# Fitting a nanobody to glutaredoxin

How does a binder grip a surface where exposed backbone, charged side chains and greasy patches lie side by side? Each polar group it covers needs a partner to replace water, and each nonpolar patch needs a matching shape. The target here is a glutaredoxin from Gammaproteobacteria. Every structure is computed, and every verdict on binding is a prediction from the modelled interface rather than a measurement.

Target sequence: MARKIKIYSTASCPRCDKSKQLLTKWGISYHEVRVDQSQKGLKEMMKRTNNARSVPQIFLGDDHIGGLDELTEAHMDGDLDGIS

Starting nanobody: EVQLVESGGGVVQPGGSLRLSCAASGFTISNAILYWYRQAAGIERELIASISNDGRTGYVDSVKGRFTISRDNSENTMYLQMNSLRAEDTGLYYCTAMKIVVDPNGNTFLFIYWGQGTLVTVSS

The two are predicted to dock like this:
């Protein structure tokens, strides 16, 4: 399978919402993990991010992109080219 | 100082009922997402019930129809009504709060608080 975007998010998160909106606009599918609804998801996010306590946290496969600003920069730099 | 204090645990016969309480101090629960976890001996803690700040609830299949999570924001307290208790429900029950804070730049931060636990023993 091609590498996929995973976004760790919560309810009431404006930057999570914007990140999902941009991914949809760009035609990039993503898998959302709601860490406010999943303890397993929260543990996964913290482990992968060296204990980050903020959302969104966005990954391309195993590569940690970061949050909304980093996602936007990655798109502008062509780092998301060929992902669908 | 933030504290979550569970109470209401005890020994009960199979088929019996208990009501757990989780009293919060040092913060207001009205904007927090609240959870009940349980931990049986030798097993990792498992989420069993959740309640959002707007009252939306969730349960794992093993407790659906038997347990009811609720909140009373005016008393800064969450509850777990446990009915039709089974031996497998024996364990330490923890309440948890996730406080979600959005800063002026829109960054969203998570603060997670845990209680000390209250023991429920369902004797068989």
């Amino acid at each position: 399978m091609a590498r996929k975007i995973k976004i760790y998010s919560t309810a009431s998160c404006p930057r999570c919402d914007k990140s999902k909106q941009l991914l949809t606009k760009w035609g990039i599918s993503y898998h959302e993990v709601r860490v406010d609804q999943s303890q397993k998801g929260l543990k996964e996010m913290m482990k992968r991010t060296n204990n980050a306590r903020s959302v969104p946290q966005i990954f391309l496969g195993d590569d940690h992109i970061g949050g909304l600003d980093e996602l936007t920069e990655a798109h502008m730099d062509g780092d998301l080219d060929g992902i669908s | 100082e933030v504290q979550l204090v569970e109470s209401g645990g005890g020994v009960v016969q199979p088929g019996g009922s208990l009501r757990l309480s989780c009293a919060a101090s040092g913060f207001t629960i009205s904007n927090a997402i609240l959870y009940w976890y349980r931990q049986a001996a030798g097993i990792e803690r498992e989420l069993i019930a959740s309640i959002s700040n707007d009252g939306r609830t969730g349960y794992v299949d093993s407790v659906k129809g038997r347990f009811t999570i609720s909140r009373d924001n005016s008393e800064n307290t969450m509850y777990l009504q446990m009915n039709s208790l089974r031996a497998e429900d024996t364990g330490l029950y923890y309440c948890t709060a996730m406080k979600i804070v959005v800063d002026p730049n829109g960054n969203t931060f998570l603060f997670i608080y845990w209680g000390q636990g209250t023991l429920v023993t369902v004797s068989s």

Numbering runs sequentially along each chain, not by an antibody scheme. Each variant is made from the template, the best design so far, and mutations are always in the binder.

## 1. Ile33→Val, Met98→Leu, Val102→Thr, Gly106→Asp

Ile33 in CDR1 and Met98 in CDR3 rest against target Asp36. Further along CDR3, Val102 lies on target Pro14, while Gly106 grazes target Pro14 and Arg15. Would swapping the starting design for this variant improve predicted binding?

Yes, it is an improvement, and this becomes the template. Val33 stays on target Asp36, and Leu98 moves to target Leu42. Thr102 adds a hydrogen bond to the target's Ser12 backbone, while Asp106 meets target Pro14 and bonds through its backbone to Arg15. Together these may outweigh the losses, which include the salt bridge from binder Glu44 to target Lys43.

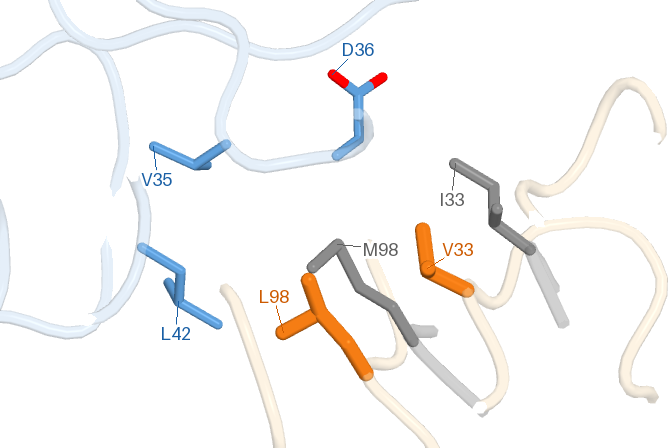
Met98→Leu and Ile33→Val, with old side chains gray, new ones orange, and target Val35, Asp36 and Leu42 blue. Throughout, dashed lines are the polar contacts of just the one model drawn; only those that persist from model to model count as bonds in the text.

## 2. Arg56→Val, Thr102→Val, Ile112→Asp

Arg56 in CDR2 brushes target Gln37, Thr102 bonds to target Ser12, and Ile112 in CDR3 leans on target Met46. If we introduce these mutations, does predicted binding go down?

Yes, it drops. Val56 has no lasting contact, and Val102 lacks the hydroxyl for the hydrogen bond. Asp112 trades target Met46 for Leu42 and a salt bridge with Arg53, which apparently fails to repay the losses.

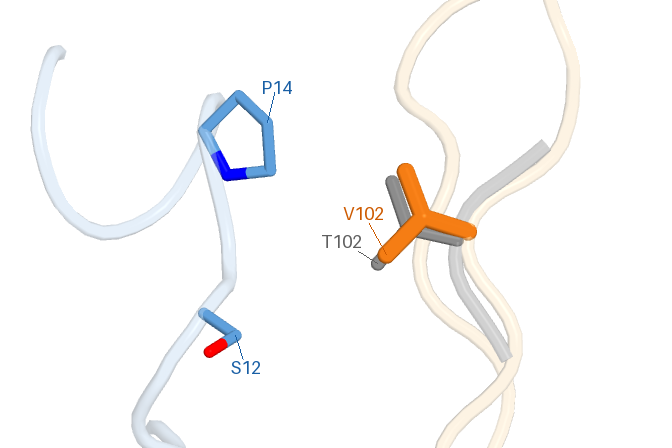
Thr102→Val beside target Ser12 and Pro14.

## 3. Asp106→Gln, Asn107→Asp, Leu110→Pro

In CDR3, Asp106 and Asn107 hydrogen-bond to target Arg15, and Leu110 pairs backbone to backbone with target Arg53. In which direction, if any, does predicted binding move?

Sharply downward, and no reliable bound arrangement emerges. Proline lacks an amide hydrogen and restricts the backbone, so it may disrupt the pairing, though the other mutations could contribute.

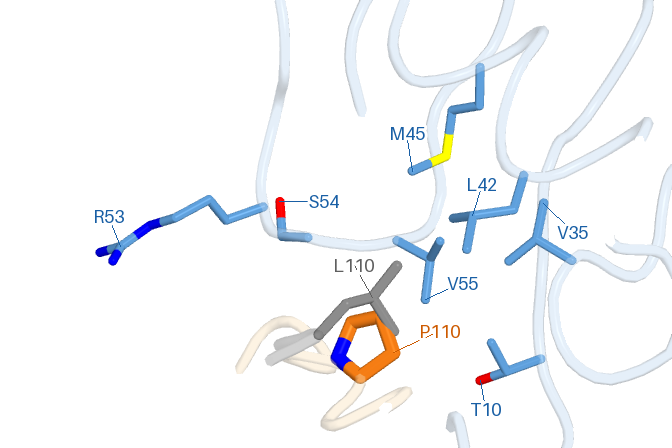
Leu110→Pro among target residues including Leu42, Arg53 and Val55.

## 4. Thr108→Tyr, Phe109→Glu

Thr108 in CDR3 nestles against target Cys13 and Val55, pairing with the latter's backbone, and Phe109 covers target Ser54. Is this variant predicted to bind less well than the template?

Yes, far less well. The binder cannot be placed with confidence, so its contacts are unknown. Tyrosine may be too large for the threonine's niche, and glutamate puts a charge where a ring was.

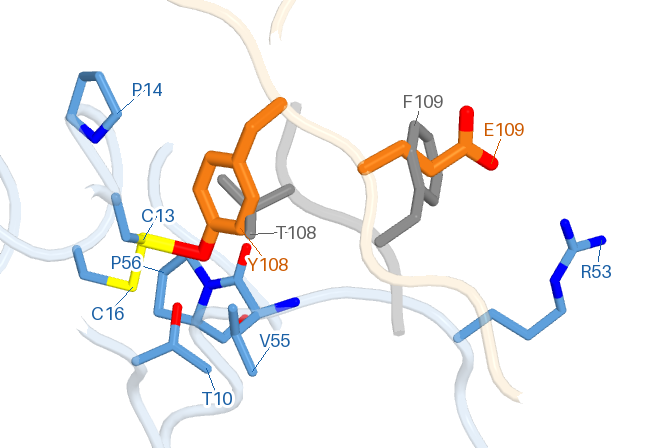
Thr108→Tyr and Phe109→Glu near target Cys13, Pro14, Arg53 and Val55.

## 5. Ser52→Thr, Arg56→Gln, Gly58→Asn

In CDR2, Ser52 skims target Asp36, Arg56 skims target Gln37, and Gly58 has no regular partner. After these mutations, is the binder expected to attach better?

Yes, it attaches better in the model and becomes the template. All three new residues only graze target Gln37, with Thr52 also near target Asp36, so the contacts do not explain the gain.

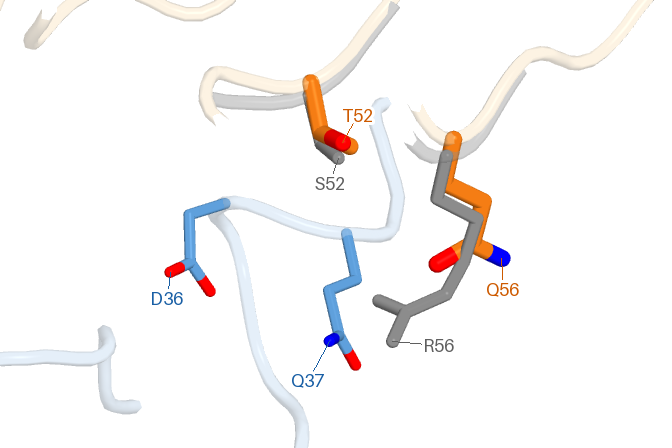
Ser52→Thr and Arg56→Gln beside target Asp36 and Gln37.

## 6. Gln56→Ser, Ile100→Leu, Asn105→Gln, Leu110→Trp

Gln56 brushes target Gln37. In CDR3, Ile100 sits on target Thr10, the Asn105 backbone bonds to target Arg15, and Leu110 lies along target Arg53. Would adopting this variant improve predicted binding?

No, it is a large setback. Ser56 loses touch, Leu100 and Gln105 keep the old contacts, and Trp110 spreads onto target Val35, Leu42, Met45, Ser54 and Val55. Its bulk may displace neighbours, since binder Asp106 loses its bond to target Arg15 and binder Ile112 leaves target Met46.

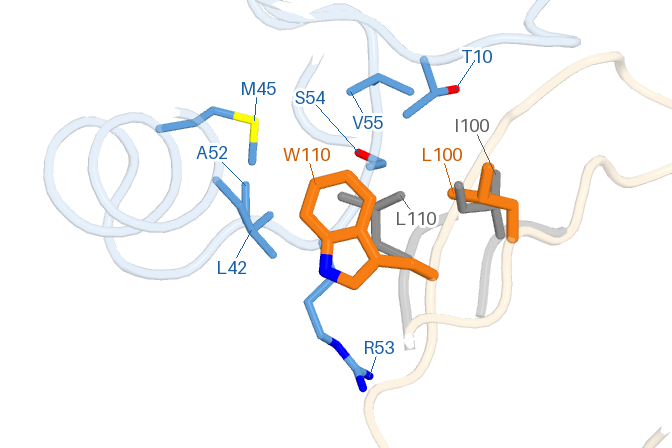
Leu110→Trp and Ile100→Leu near target Thr10, Leu42, Met45 and Arg53.

## 7. Leu98→Thr, Leu110→Phe, Ile112→Leu

These CDR3 side chains meet target Leu42, Arg53 and Met46, respectively. If we mutate all three, does modelled binding fall?

Yes, steeply. Phe110 reaches target Leu42, Met45 and Ser54 as well as Arg53, but Thr98 and Leu112 make only glancing contact. A broader footprint at one position probably cannot replace a close hydrophobic fit at the others.

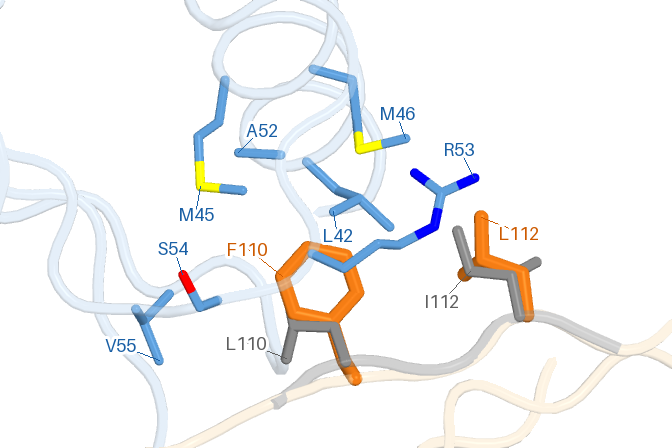
Leu110→Phe and Ile112→Leu near target Leu42, Met45, Met46 and Arg53.

## 8. Thr28→Ser, Gln56→Gly, Phe109→Tyr

Thr28 in CDR1 has no lasting contact, Gln56 grazes target Gln37, and Phe109 rests on target Ser54. Which way, if any, does predicted binding shift?

There is no clear shift, so the template stays. Tyr109 covers the same serine, while Ser28 and Gly56 do not engage the target. Keeping the ring plausibly preserves the fit.

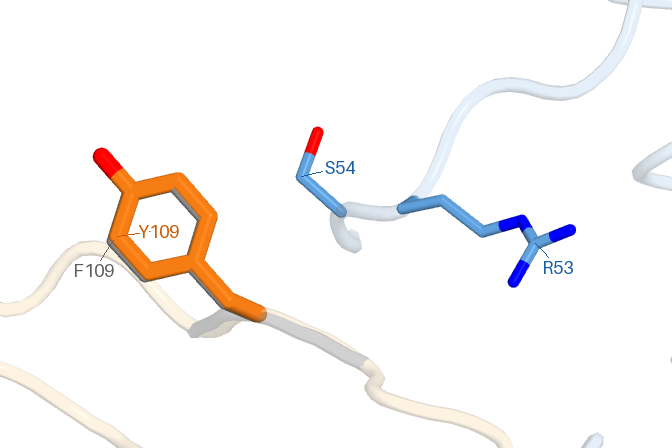
Phe109→Tyr beside target Arg53 and Ser54.

## 9. Ser30→Arg, Phe109→Tyr

Ser30 in CDR1 has no regular partner, and Phe109 lies on target Ser54. Is this variant expected to bind less well than the template?

No, about as well, and the template is kept. Tyr109 again takes over the ring's contact. Arg30 finds no partner, which may be why its charge makes little difference.

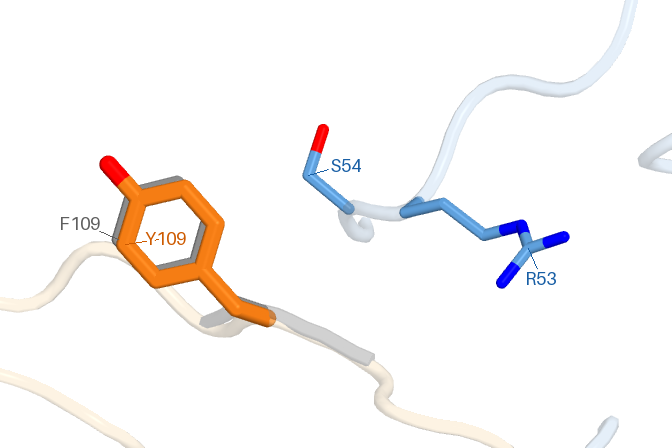
Phe109→Tyr with target Arg53 and Ser54.

## 10. Val33→Tyr, Asp106→Ser, Phe109→His

Val33 touches target Asp36, Asp106 engages target Pro14 and Arg15, and Phe109 covers target Ser54. Does the modelled binder attach better after these mutations?

No, much less well. Tyr33 and Ser106 retain the old contacts, but His109 only skims target Arg53 and Ser54. The smaller, more polar ring is one suspect, though added bulk at binder position 33 or lost charge at 106 could also matter.

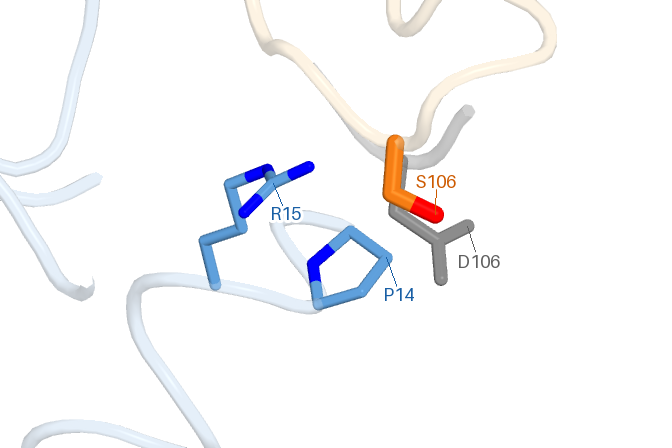
Asp106→Ser beside target Pro14 and Arg15.

## 11. Asn58→Asp, Ile112→Tyr

Asn58 brushes target Gln37, and Ile112 presses on target Met46. Would replacing the template with this variant improve predicted binding?

No, it is a major setback. Asp58 loses contact, and Tyr112 lies on target Leu42 instead of Met46. The ring may fit this patch poorly, and a new negative charge may be unwelcome in the vicinity of target Asp36.

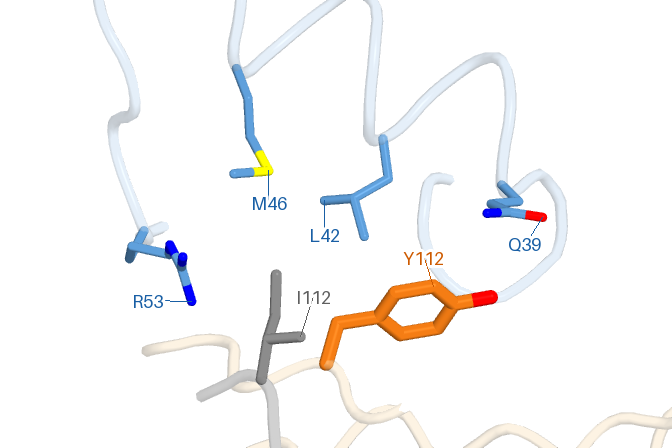
Ile112→Tyr among target Gln39, Leu42, Met46 and Arg53.

## 12. Thr102→Phe, Asn105→Ile, Ile112→Val

Thr102 bonds to target Ser12, the Asn105 backbone bonds to target Arg15, and Ile112 meets target Met46. With these mutations, does predicted binding go down?

Yes, a long way. Phe102 touches target Pro14 but loses the hydrogen bond, and the shorter Val112 has no stable contact. Ile105 keeps its backbone bond, yet binder Asp106 and Asn107 both release target Arg15, suggesting that the loop shifts.

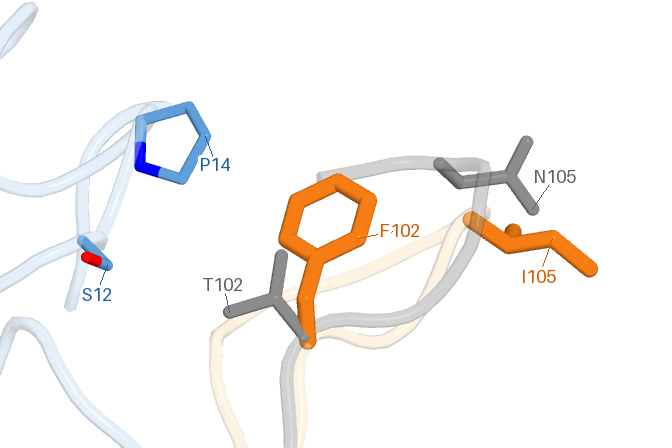
Thr102→Phe and Asn105→Ile near target Ser12 and Pro14.

## 13. Lys99→Asp, Phe109→Tyr

Lys99 in CDR3 makes no sustained contact, while Phe109 sits on target Ser54. What is the direction of any change in predicted binding?

Upward, and this variant becomes the template. Tyr109 keeps the serine contact, Asp99 has no partner, and binder Leu110 gains contact with target Val55. Since the tyrosine accompanies no gain in variants 8 and 9, the charge reversal is the likelier cause. It might act through loop shape or long-range electrostatics, but the contacts do not settle this.

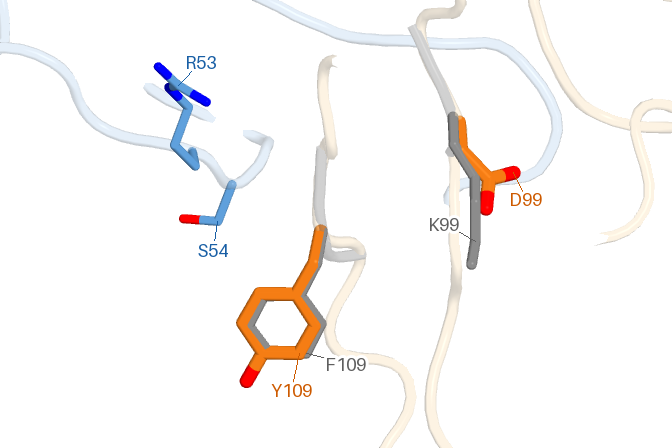
Phe109→Tyr and Lys99→Asp with target Arg53 and Ser54.

## 14. Ser30→Arg, Thr52→Ser, Asn107→Tyr, Ile112→Asp

Ser30 has no partner, Thr52 grazes target Asp36, Asn107 hydrogen-bonds to target Arg15, and Ile112 rests on target Met46. Is this variant predicted to bind less well than the template?

Yes, less well. Tyr107 lies against target Arg15 without a hydrogen bond, and binder Asp106 loses its bond there too. Asp112 only brushes target Arg53, while Arg30 and Ser52 stay unengaged. Both polar and hydrophobic losses probably contribute.

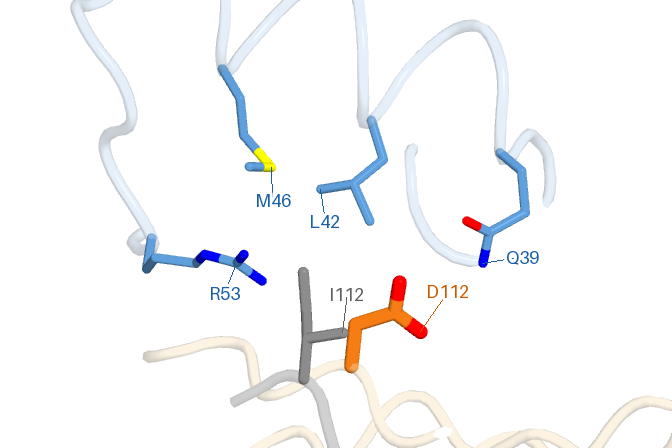
Ile112→Asp among target Gln39, Leu42, Met46 and Arg53.

## 15. Leu98→Asn, Asn107→Gln, Leu110→Tyr

Leu98 meets target Leu42, Asn107 bonds to target Arg15, and Leu110 lies against target Arg53 and Val55. Is the mutated binder expected to attach better than before?

No, far less well. Asn98 moves to target Asp36 and Gln107 to target Ser54. Tyr110 reaches target Leu42 and Met45 and bonds to the target's Ala52 backbone. Those gains seem to cost the fit elsewhere, as hydrogen bonds to target Arg15 and Gln39 disappear.

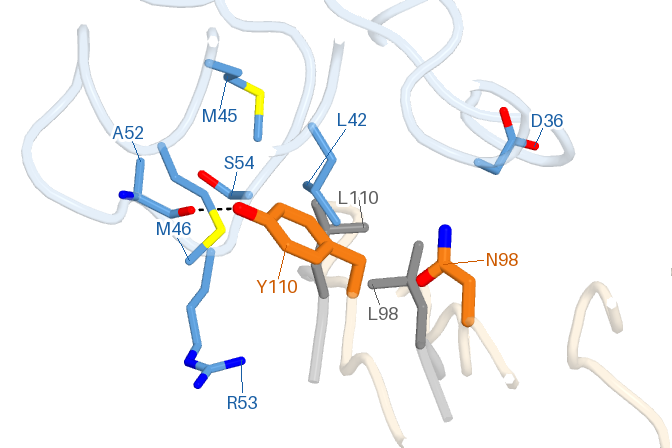
Leu110→Tyr and Leu98→Asn near target Asp36, Leu42, Met45, Ala52 and Arg53.

## 16. Thr28→Ser, Thr102→Val, Asn107→Tyr, Ile112→Asp

Thr28 has no partner, Thr102 and Asn107 bond to target Ser12 and Arg15 respectively, and Ile112 touches target Met46. Would switching to this variant improve predicted binding?

No, it is a severe setback. Val102 and Tyr107 touch target Pro14 and Arg15 without hydrogen bonds, and Asp112 merely skims target Leu42. Variant 14 shares the last two mutations and suffers less, which hints that the Thr102 hydroxyl matters, although other mutations also differ.

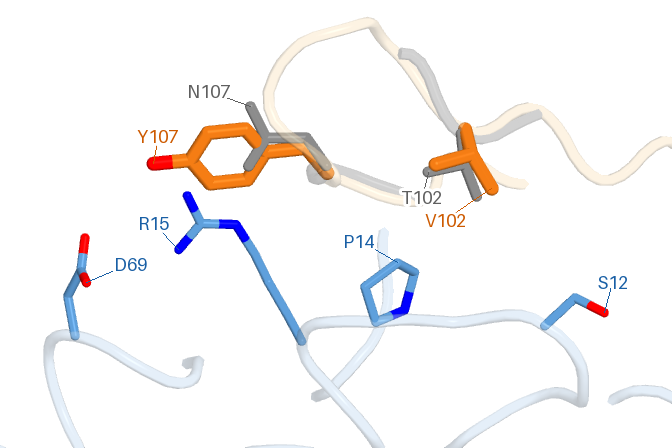
Thr102→Val and Asn107→Tyr near target Ser12, Pro14, Arg15 and Asp69.

## 17. Val33→Tyr, Asn105→His, Thr108→Glu

Val33 rests on target Asp36, the Asn105 backbone bonds to target Arg15, and Thr108 fits against target Cys13 and Val55. If we make these mutations, does predicted binding drop?

Yes, heavily, and the model finds no trustworthy placement. As in variant 4, a larger residue at binder position 108 may crowd the backbone pairing, here with the added cost of burying a charge. Neither variant isolates that position.

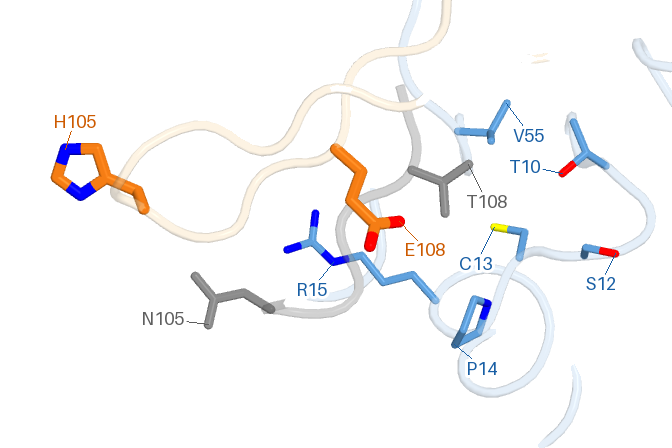
Thr108→Glu and Asn105→His near target Cys13, Pro14, Arg15 and Val55.

## 18. Leu98→Trp, Ile100→Arg, Tyr109→Ala, Leu110→Ile

Leu98 contacts target Leu42, Ile100 target Thr10, Tyr109 target Ser54, and Leu110 target Arg53 and Val55. Which way, if at all, does predicted binding move?

Far downward, with a complex too uncertain to show contacts. Adding bulk and charge, removing a ring and moving a branch point plausibly spoil the fit of CDR3, but no single mutation can be blamed.

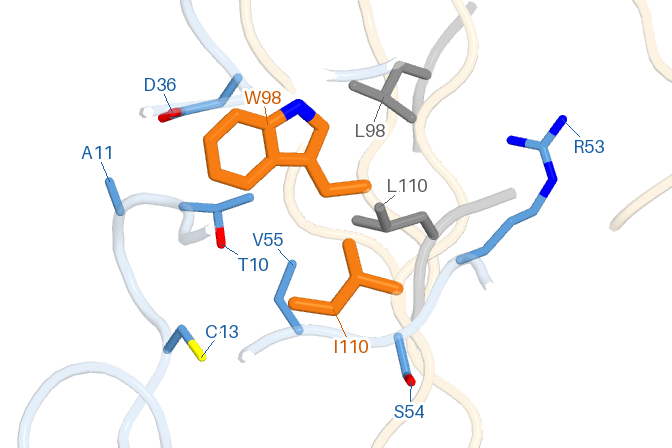
Leu110→Ile and Leu98→Trp near target Thr10, Asp36, Arg53 and Val55.

## What this target wants

The best design is variant 13, which carries the mutations of variants 1, 5 and 13. Its interface is modelled with confidence, and it is predicted to bind far better than the start.

Final nanobody: EVQLVESGGGVVQPGGSLRLSCAASGFTISNAVLYWYRQAAGIERELIASITNDGQTNYVDSVKGRFTISRDNSENTMYLQMNSLRAEDTGLYYCTALDIVTDPNDNTYLFIYWGQGTLVTVSS

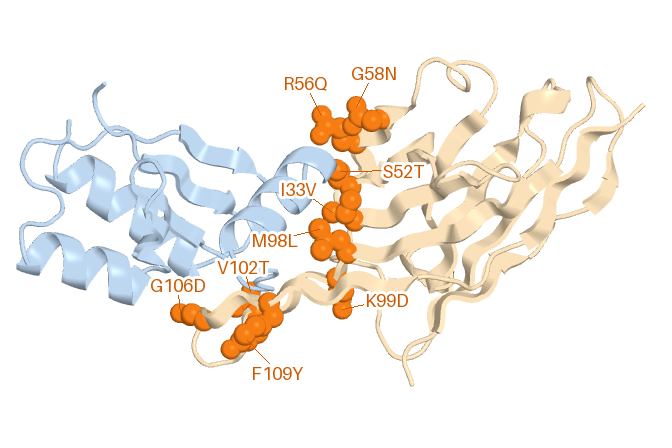
The final complex, with the target pale blue, the binder pale orange, and side chains that differ from the start as orange spheres.

The predictions favor a CDR3 that pairs with the target's backbone, using a small Thr108 against target Val55 and a medium, aliphatic Leu110 against target Arg53. Between them, phenylalanine or tyrosine at 109 covers target Ser54. They also favor polar partners nearby: the Thr102 hydroxyl for target Ser12, and Asn107 with the backbone of binder residues 105 and 106 for target Arg15.

Aliphatic Leu98, Ile100 and Ile112 cover target Leu42, Thr10 and Met46, respectively. Outside CDR3, binder Val33 rests on target Asp36, and binder Tyr35 and Tyr37, never mutated here, hydrogen-bond to target Gln39. Aspartate appears preferable to lysine at binder position 99, despite making no direct contact.

Because the mutations come in groups, the warnings are inferences. The predictions disfavor aromatics or proline at binder position 110, large or charged residues at 108, polar residues at 98, replacement of Ile112, and loss of the hydrogen bonds from 102 and 107. They favor side chains sized to keep the whole loop seated over those that add contacts at one spot.